Interviewer: The target is an MPN domain-containing protein: MLIISKKTAEEIIKHARDDIPNECCGILAGTENLVRGHWRVSNAEASPYRYRMDPKEFLNVNYVVEENNWEILAFYHSHTKTEAYPSDTDVRLARLVDWPGAYYLLVSLMSPESPVIRGFCITDNGVDEITIEIR

The starting nanobody is: QVQLQESGGGLVQAGGSLRLSCAASGYAVSDLSVGWYRQAPGKEREFVAAILRRGTKFYADSVKGRFTISRDNAKNTVYLQMNSLKPEDTAVYYCAARRRGDDGTNYWGQGTQVTVSS

Predicted complex (target, then binder):
């Protein structure tokens, strides 16, 4: 389970909309299952079909997370034309990142007026959907 | 308080390899986030690679697949293995460390020159 504020959920959706036609990406961090901070990260692919977080920005987020004694709780990215479910490419990349304990959030703009956020645990054993609680 | 000493730089032909060392003293390297940066003449200092306290590794796009960062806690040292070197890798290489709870302050080494001839 992951807990995010209404403001954080709104900001993630706004980020996804702001970056159209490209996929956006970002990071959620906090303590246990409660998100306390979020960051937009540049998509180094600049692509409507896939994403890769800018490595320098990703490193800098890690420094801030360490300074606050937080953990990265989730990575997020958007799908501009497909459902909020990880693609085969997303699963492969998540396994390469191999960030224990982190979830993967998808924001779908397939129905632009009704954005969807879903969260997943991605391991070598498969993809399992998690509960997201918006407060 | 944290002191860093780089070594292993030198002159190498393109396609060659070097291993840089960053020996830490005054603090256990396992409690540091350690990065490598480089500065070519007339250019800004740029990020090369980092290893965080939890062991996560980061690489700049220009070096990914060619450089490997690693840590040896017994020797209190961080290494940068540089393979398939190119003339564009010519720079002074610096290691920098950050302690948990510091206000983002880096502790810098003195730098080691790497020169890649074509």
């Amino acid at each position: 389970m992951l807990i995010i504020s209404k403001k954080t959920a709104e900001e993630i959706i706004k980020h996804a909309r702001d970056d159209i036609p490209n996929e956006c990406c970002g990071i959620l961090a906090g303590t246990e299952n409660l998100v306390r901070g979020h960051w937009r990260v540049s998509n180094a692919e600049a692509s409507p079909y896939r994403y890769r977080m800018d490595p320098k920005e990703f490193l800098n987020v890690n420094y801030v997370v360490e300074e606050n004694n937080w953990e990265i709780l989730a990575f997020y990215h958007s799908h501009t034309k497909t459902e909020a479910y990880p693609s085969d490419t997303d699963v492969r990349l998540a396994r390469l990142v191999d960030w224990p304990g982190a979830y993967y959030l998808l924001v779908s703009l397939m129905s632009p007026e009704s954005p969807v956020i879903r969260g997943f645990c991605i391991t070598d054993n498969g993809v399992d959907e998690i509960t997201i609680e918006i407060r | 308080q944290v002191q860093l000493q780089e070594s292993g730089g030198g002159l190498v032909q393109a396609g060659g390899s070097l291993r840089l060392s960053c020996a830490a003293s005054g603090y256990a390297v396992s409690d540091l986030s350690v990065g490598w940066y480089r500065q070519a003449p007339g250019k800004e200092r740029e990020f090369v690679a980092a290893i965080l306290r939890r062991g996560t590794k980061f690489y700049a796009d220009s070096v990914k697949g060619r450089f490997t960062i690693s840590r040896d806690n017994a020797k209190n040292t961080v290494y940068l293995q540089m393979n398939s070197l190119k003339p564009e890798d010519t720079a002074v290489y610096y290691c920098a460390a950050r302690r948990r709870g510091d206000d983002g302050t880096n502790y810098w080494g003195q730098g080691t020159q790497v020169t890649v001839s074509s």

Designer: Every structure and binding change here is computed from a model's assessment of the interface, not measured.

Interviewer: What happens in the first trial, R54K/F58I/R98S, spanning CDR2 and CDR3?

Designer: It scores below the starting design, which remains the parent. Binder R54 and R98 form salt bridges with target E71 and E67, while binder F58 rests against target F58, L59, N62 and W99. The variant cannot be placed reliably, and no single mutation can be blamed.

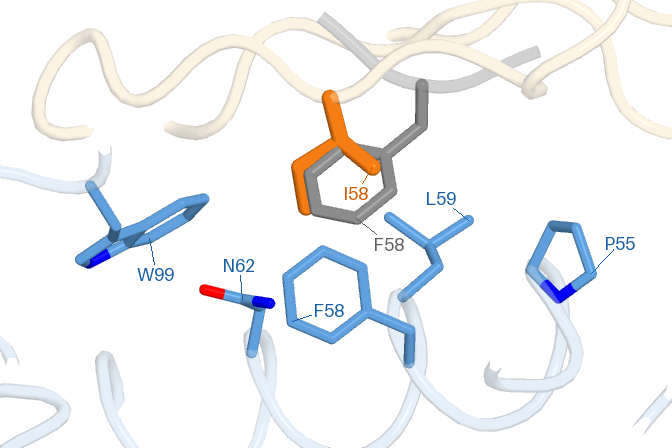
F58I near target F58, L59 and W99, with the old side chain gray, the new one orange and target residues blue. The close-ups each come from a single predicted structure, whose polar contacts are dashed; the description keeps to bonds found in a majority of the models.

Interviewer: And R98N alone, in CDR3?

Designer: A large predicted loss. Arginine lies against target Y63 and pairs with E67. The new contacts are uncertain, but short, neutral asparagine probably cannot do both jobs.

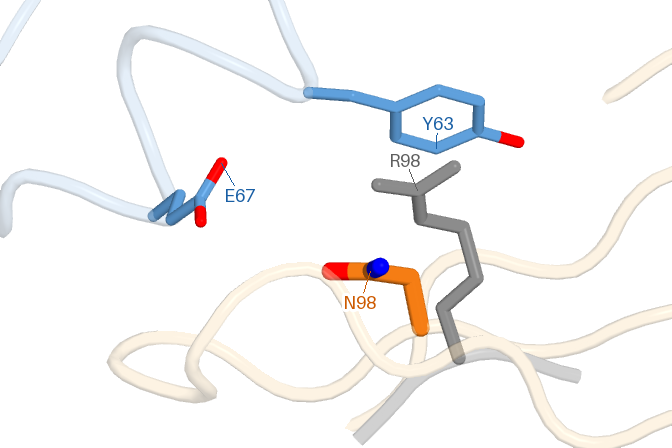
R98N beside target Y63 and E67.

Interviewer: How about S33N/T56V/Y59W, across CDR1 and CDR2?

Designer: Predicted binding is essentially unchanged, so the parent stays. Binder N33 keeps serine's hydrogen bond to target E66 and adds contact with Y63. Valine meets target W99 as threonine does, and position 59 still only grazes target P55.

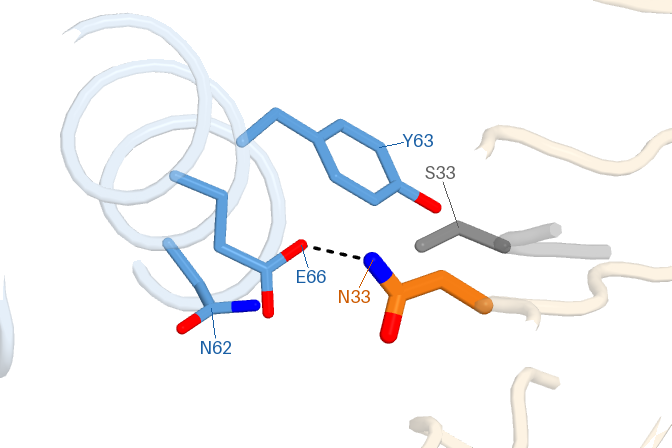
S33N with target N62, Y63 and E66.

Interviewer: What does A50W do in CDR2?

Designer: It is predicted to impair binding. Alanine sits against target L59, where tryptophan may be too bulky, though the variant's placement is uncertain.

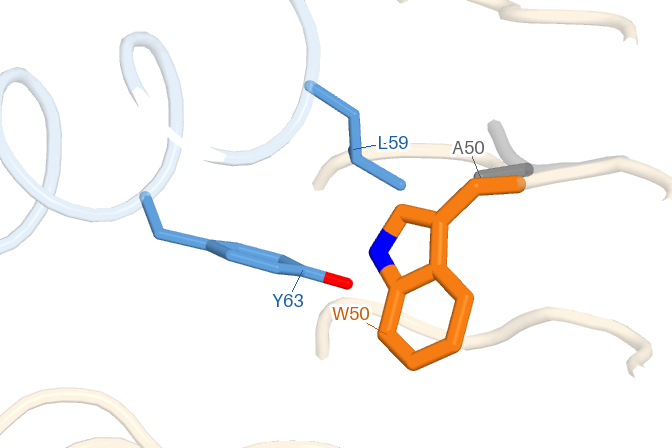
A50W near target L59 and Y63.

Interviewer: And F58E, also in CDR2?

Designer: That scores far below the parent. No dependable arrangement emerges, but a charge probably suits the largely hydrophobic patch of target F58, L59 and W99 much less than phenylalanine does.

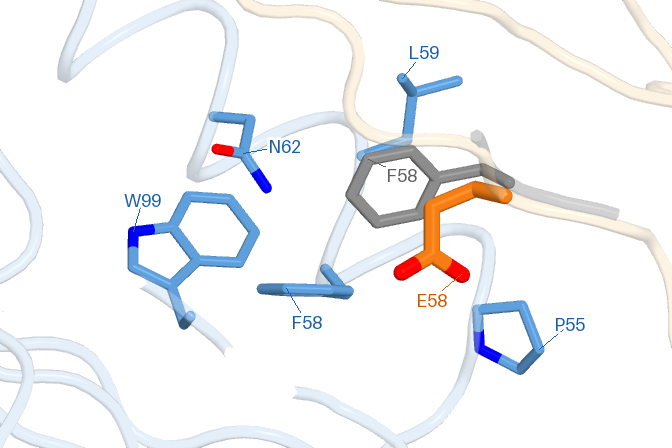
F58E among target F58, L59, N62 and W99.

Interviewer: What about S33Q in CDR1?

Designer: A predicted gain, making this the parent. Serine's hydrogen bond to target E66 gives way to light contact with L59, N62, Y63 and E66. Elsewhere, binder F47 meets target P55, binder L52 meets target W99, and binder R98 hydrogen-bonds to target N60. The benefit may therefore come from how the whole interface settles.

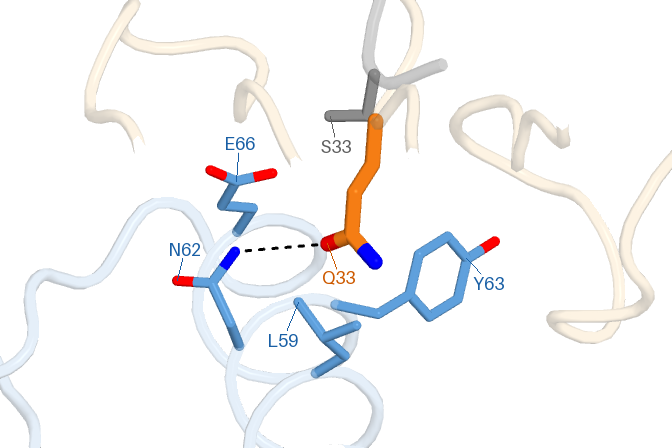
S33Q with target L59, N62, Y63 and E66.

Interviewer: How does G101A fare in CDR3?

Designer: It is predicted to bind much worse. Glycine's backbone hydrogen-bonds to target E67. An added methyl could crowd that approach or restrict the loop's shape, but there is no trustworthy structure to tell.

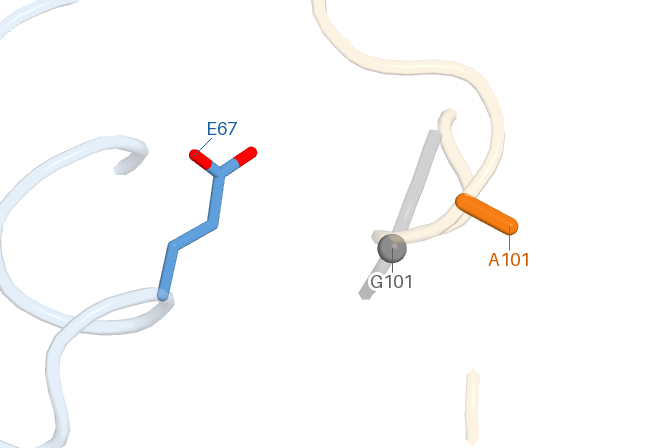
G101A beside target E67.

Interviewer: And T56N/F58L/D102G, across CDR2 and CDR3?

Designer: This scores far above the parent and replaces it. Binder N56 retains contact with target W99 and adds hydrogen bonds to the backbone of V97 and D98. Binder L58 keeps target F58 and L59 and also reaches P55. Position 102 gives up a backbone hydrogen bond to target Y63, but shedding a negative charge near target E67 might help. The trial cannot separate their contributions.

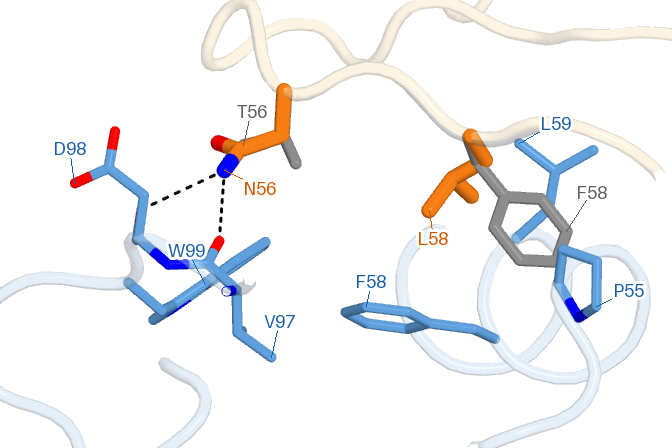
F58L and T56N near target P55, F58, L59 and V97 to W99, with the old binder laid onto the new pose.

Interviewer: What comes of R53Y/N56K/Y59P, all in CDR2?

Designer: A large predicted loss, with the binder shifting position. Tyrosine loses arginine's salt bridge to target E66, though it hydrogen-bonds to E66 and E67. Lysine still touches target W99 but drops the bonds to V97 and D98, and proline makes no lasting contact. Lost polar pairings or a backbone constrained by proline could be responsible.

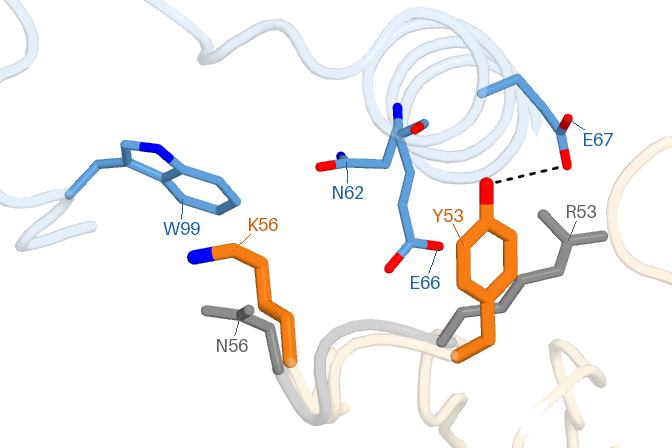
R53Y and N56K near target E66, E67 and W99, with the old binder laid onto the new pose.

Interviewer: What about R98E in CDR3?

Designer: It is predicted to impair binding sharply. Glutamate still lies against target Y63, but arginine's hydrogen bond to N60 disappears. A negative charge is probably also unwelcome beside this acidic helix.

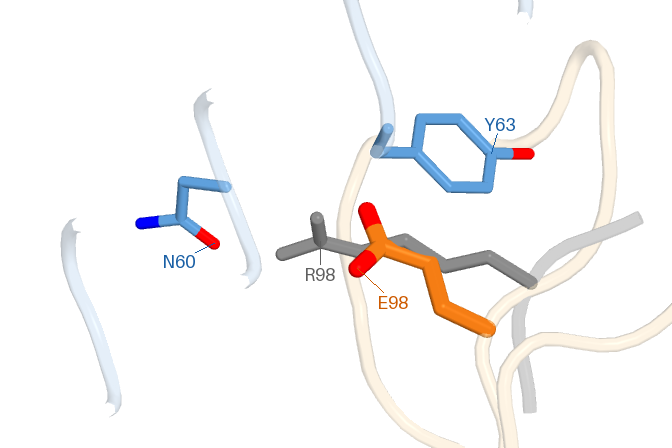
R98E with target N60 and Y63.

Interviewer: And R53H/N56K/G104R, in CDR2 and CDR3?

Designer: It scores far below the parent. It replaces the residues that pair with target E66 and bond to the V97 and D98 backbone, and adds bulk where glycine skims target Y63. Without a reliable placement, the cause stays open.

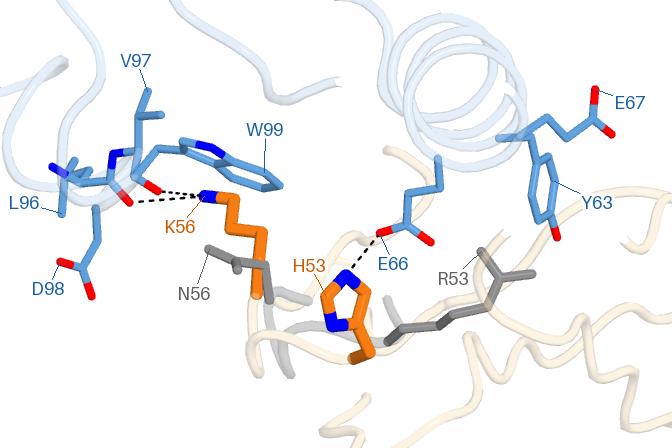
N56K and R53H near target E66, E67, V97, D98 and W99.

Interviewer: How does Q33S/N56T/L58Y do, in CDR1 and CDR2?

Designer: Much worse binding is predicted. In the current parent, Q33 hydrogen-bonds to target N62 and the L59 backbone. Serine and threonine may not reach the two amides' partners, and tyrosine may crowd leucine's hydrophobic site, but the new contacts are unresolved.

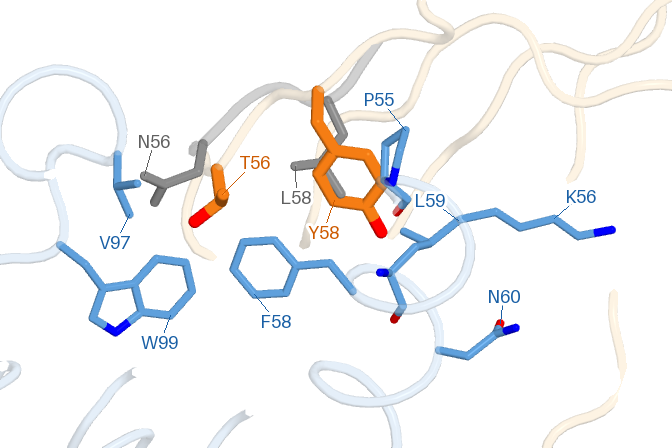
L58Y and N56T near target P55, F58, L59 and W99, with the variant laid onto the earlier design's pose.

Interviewer: What does R100F do in CDR3?

Designer: It brings a predicted loss. Arginine forms a salt bridge with target E67 and hydrogen bonds with N69 and the E66 backbone. Phenylalanine rests against target Y63, E66 and E67, which apparently does not compensate for those polar bonds.

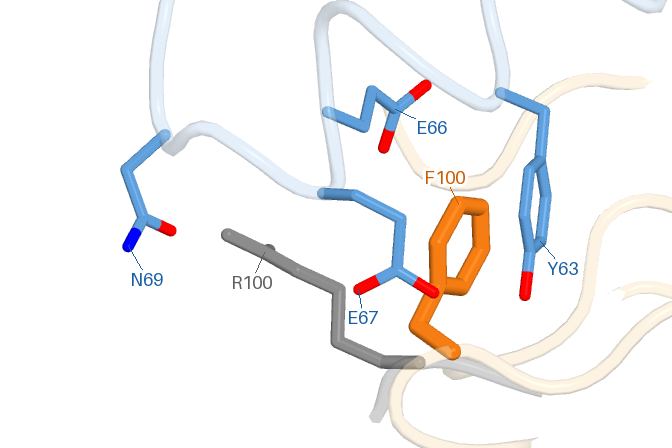
R100F among target Y63, E66, E67 and N69.

Interviewer: And N56H/R98N/G102L, across CDR2 and CDR3?

Designer: That scores far below the parent, and the binder moves. Histidine keeps target W99 but loses the neighbouring backbone bonds. Binder N98 loses target N60 and only brushes Y63, while binder L102 picks up N60. Given its earlier result alone, R98N plausibly contributes.

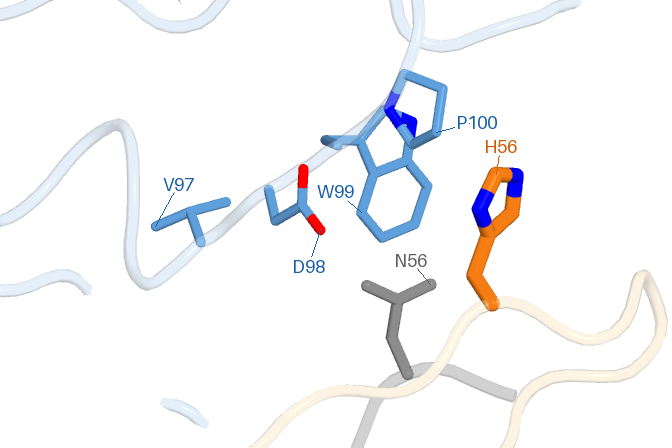
N56H beside target V97, D98, W99 and P100.

Interviewer: What about L52R in CDR2?

Designer: The predicted loss is large. Arginine keeps leucine's contacts with target N62 and W99 and adds salt bridges to E66 and E71. However, binder Q33 loses its bond to target N62, and binder N56 its bond to target D98. Disturbing those neighbours may cost more than the salt bridges return.

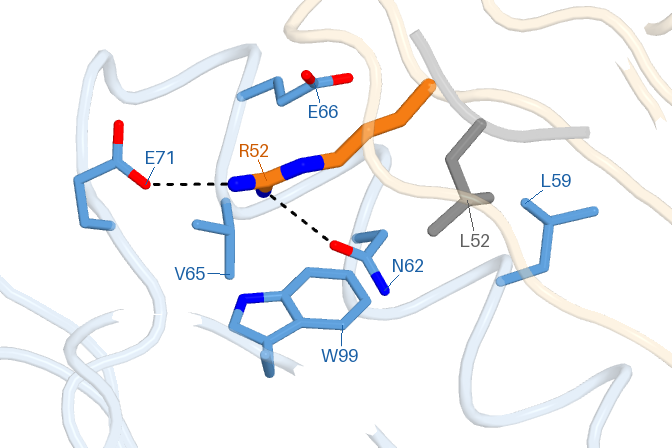
L52R among target N62, E66, E71 and W99.

Interviewer: And L52A?

Designer: It is predicted to improve binding and becomes the parent. Alanine only skims target N62 and W99, where leucine sits closely. Binder R53 switches its salt bridge from target E66 to E67, and binder R54 leaves target W99 for E66 and the W70 backbone. A smaller residue may let the loop settle more comfortably.

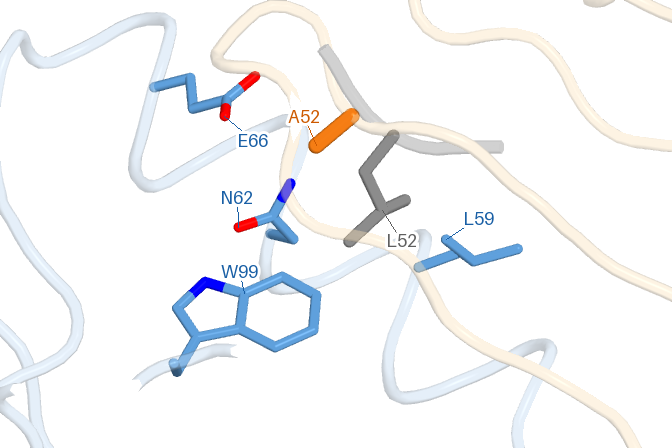
L52A with target L59, N62, E66 and W99.

Interviewer: Which design is best overall?

Designer: The one carrying S33Q/L52A/T56N/F58L/D102G, predicted to bind far better than the start, with a confidently modelled interface: QVQLQESGGGLVQAGGSLRLSCAASGYAVSDLQVGWYRQAPGKEREFVAAIARRGNKLYADSVKGRFTISRDNAKNTVYLQMNSLKPEDTAVYYCAARRRGGDGTNYWGQGTQVTVSS

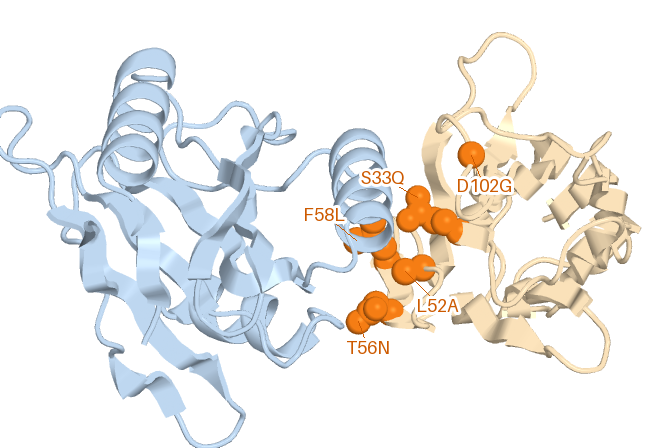
The final complex, with the target pale blue, the binder pale orange and side chains that differ from the start as orange spheres.

Interviewer: So what does this target want from a binder?

Designer: The predictions favor hydrophobic cover for target P55, F58 and L59, supplied by binder F47, A50 and L58. They favor glutamine at binder position 33, bonding to target N62 and the L59 backbone. Asparagine at 56 appears to suit the backbone beside target W99, though it is never tested alone. Binder arginines 53, 54 and 100 complement the acidic stretch around target E66 and E67, while binder R98 engages target N60 and Y63; single mutations support arginine at 98 and 100.

The predictions also favor small residues in the binder: alanine at 50 and 52, and glycine at 101. They argue against negative charge at 58 or 98, a short side chain at 98, and extra salt bridges that come at the expense of neighbouring hydrogen bonds.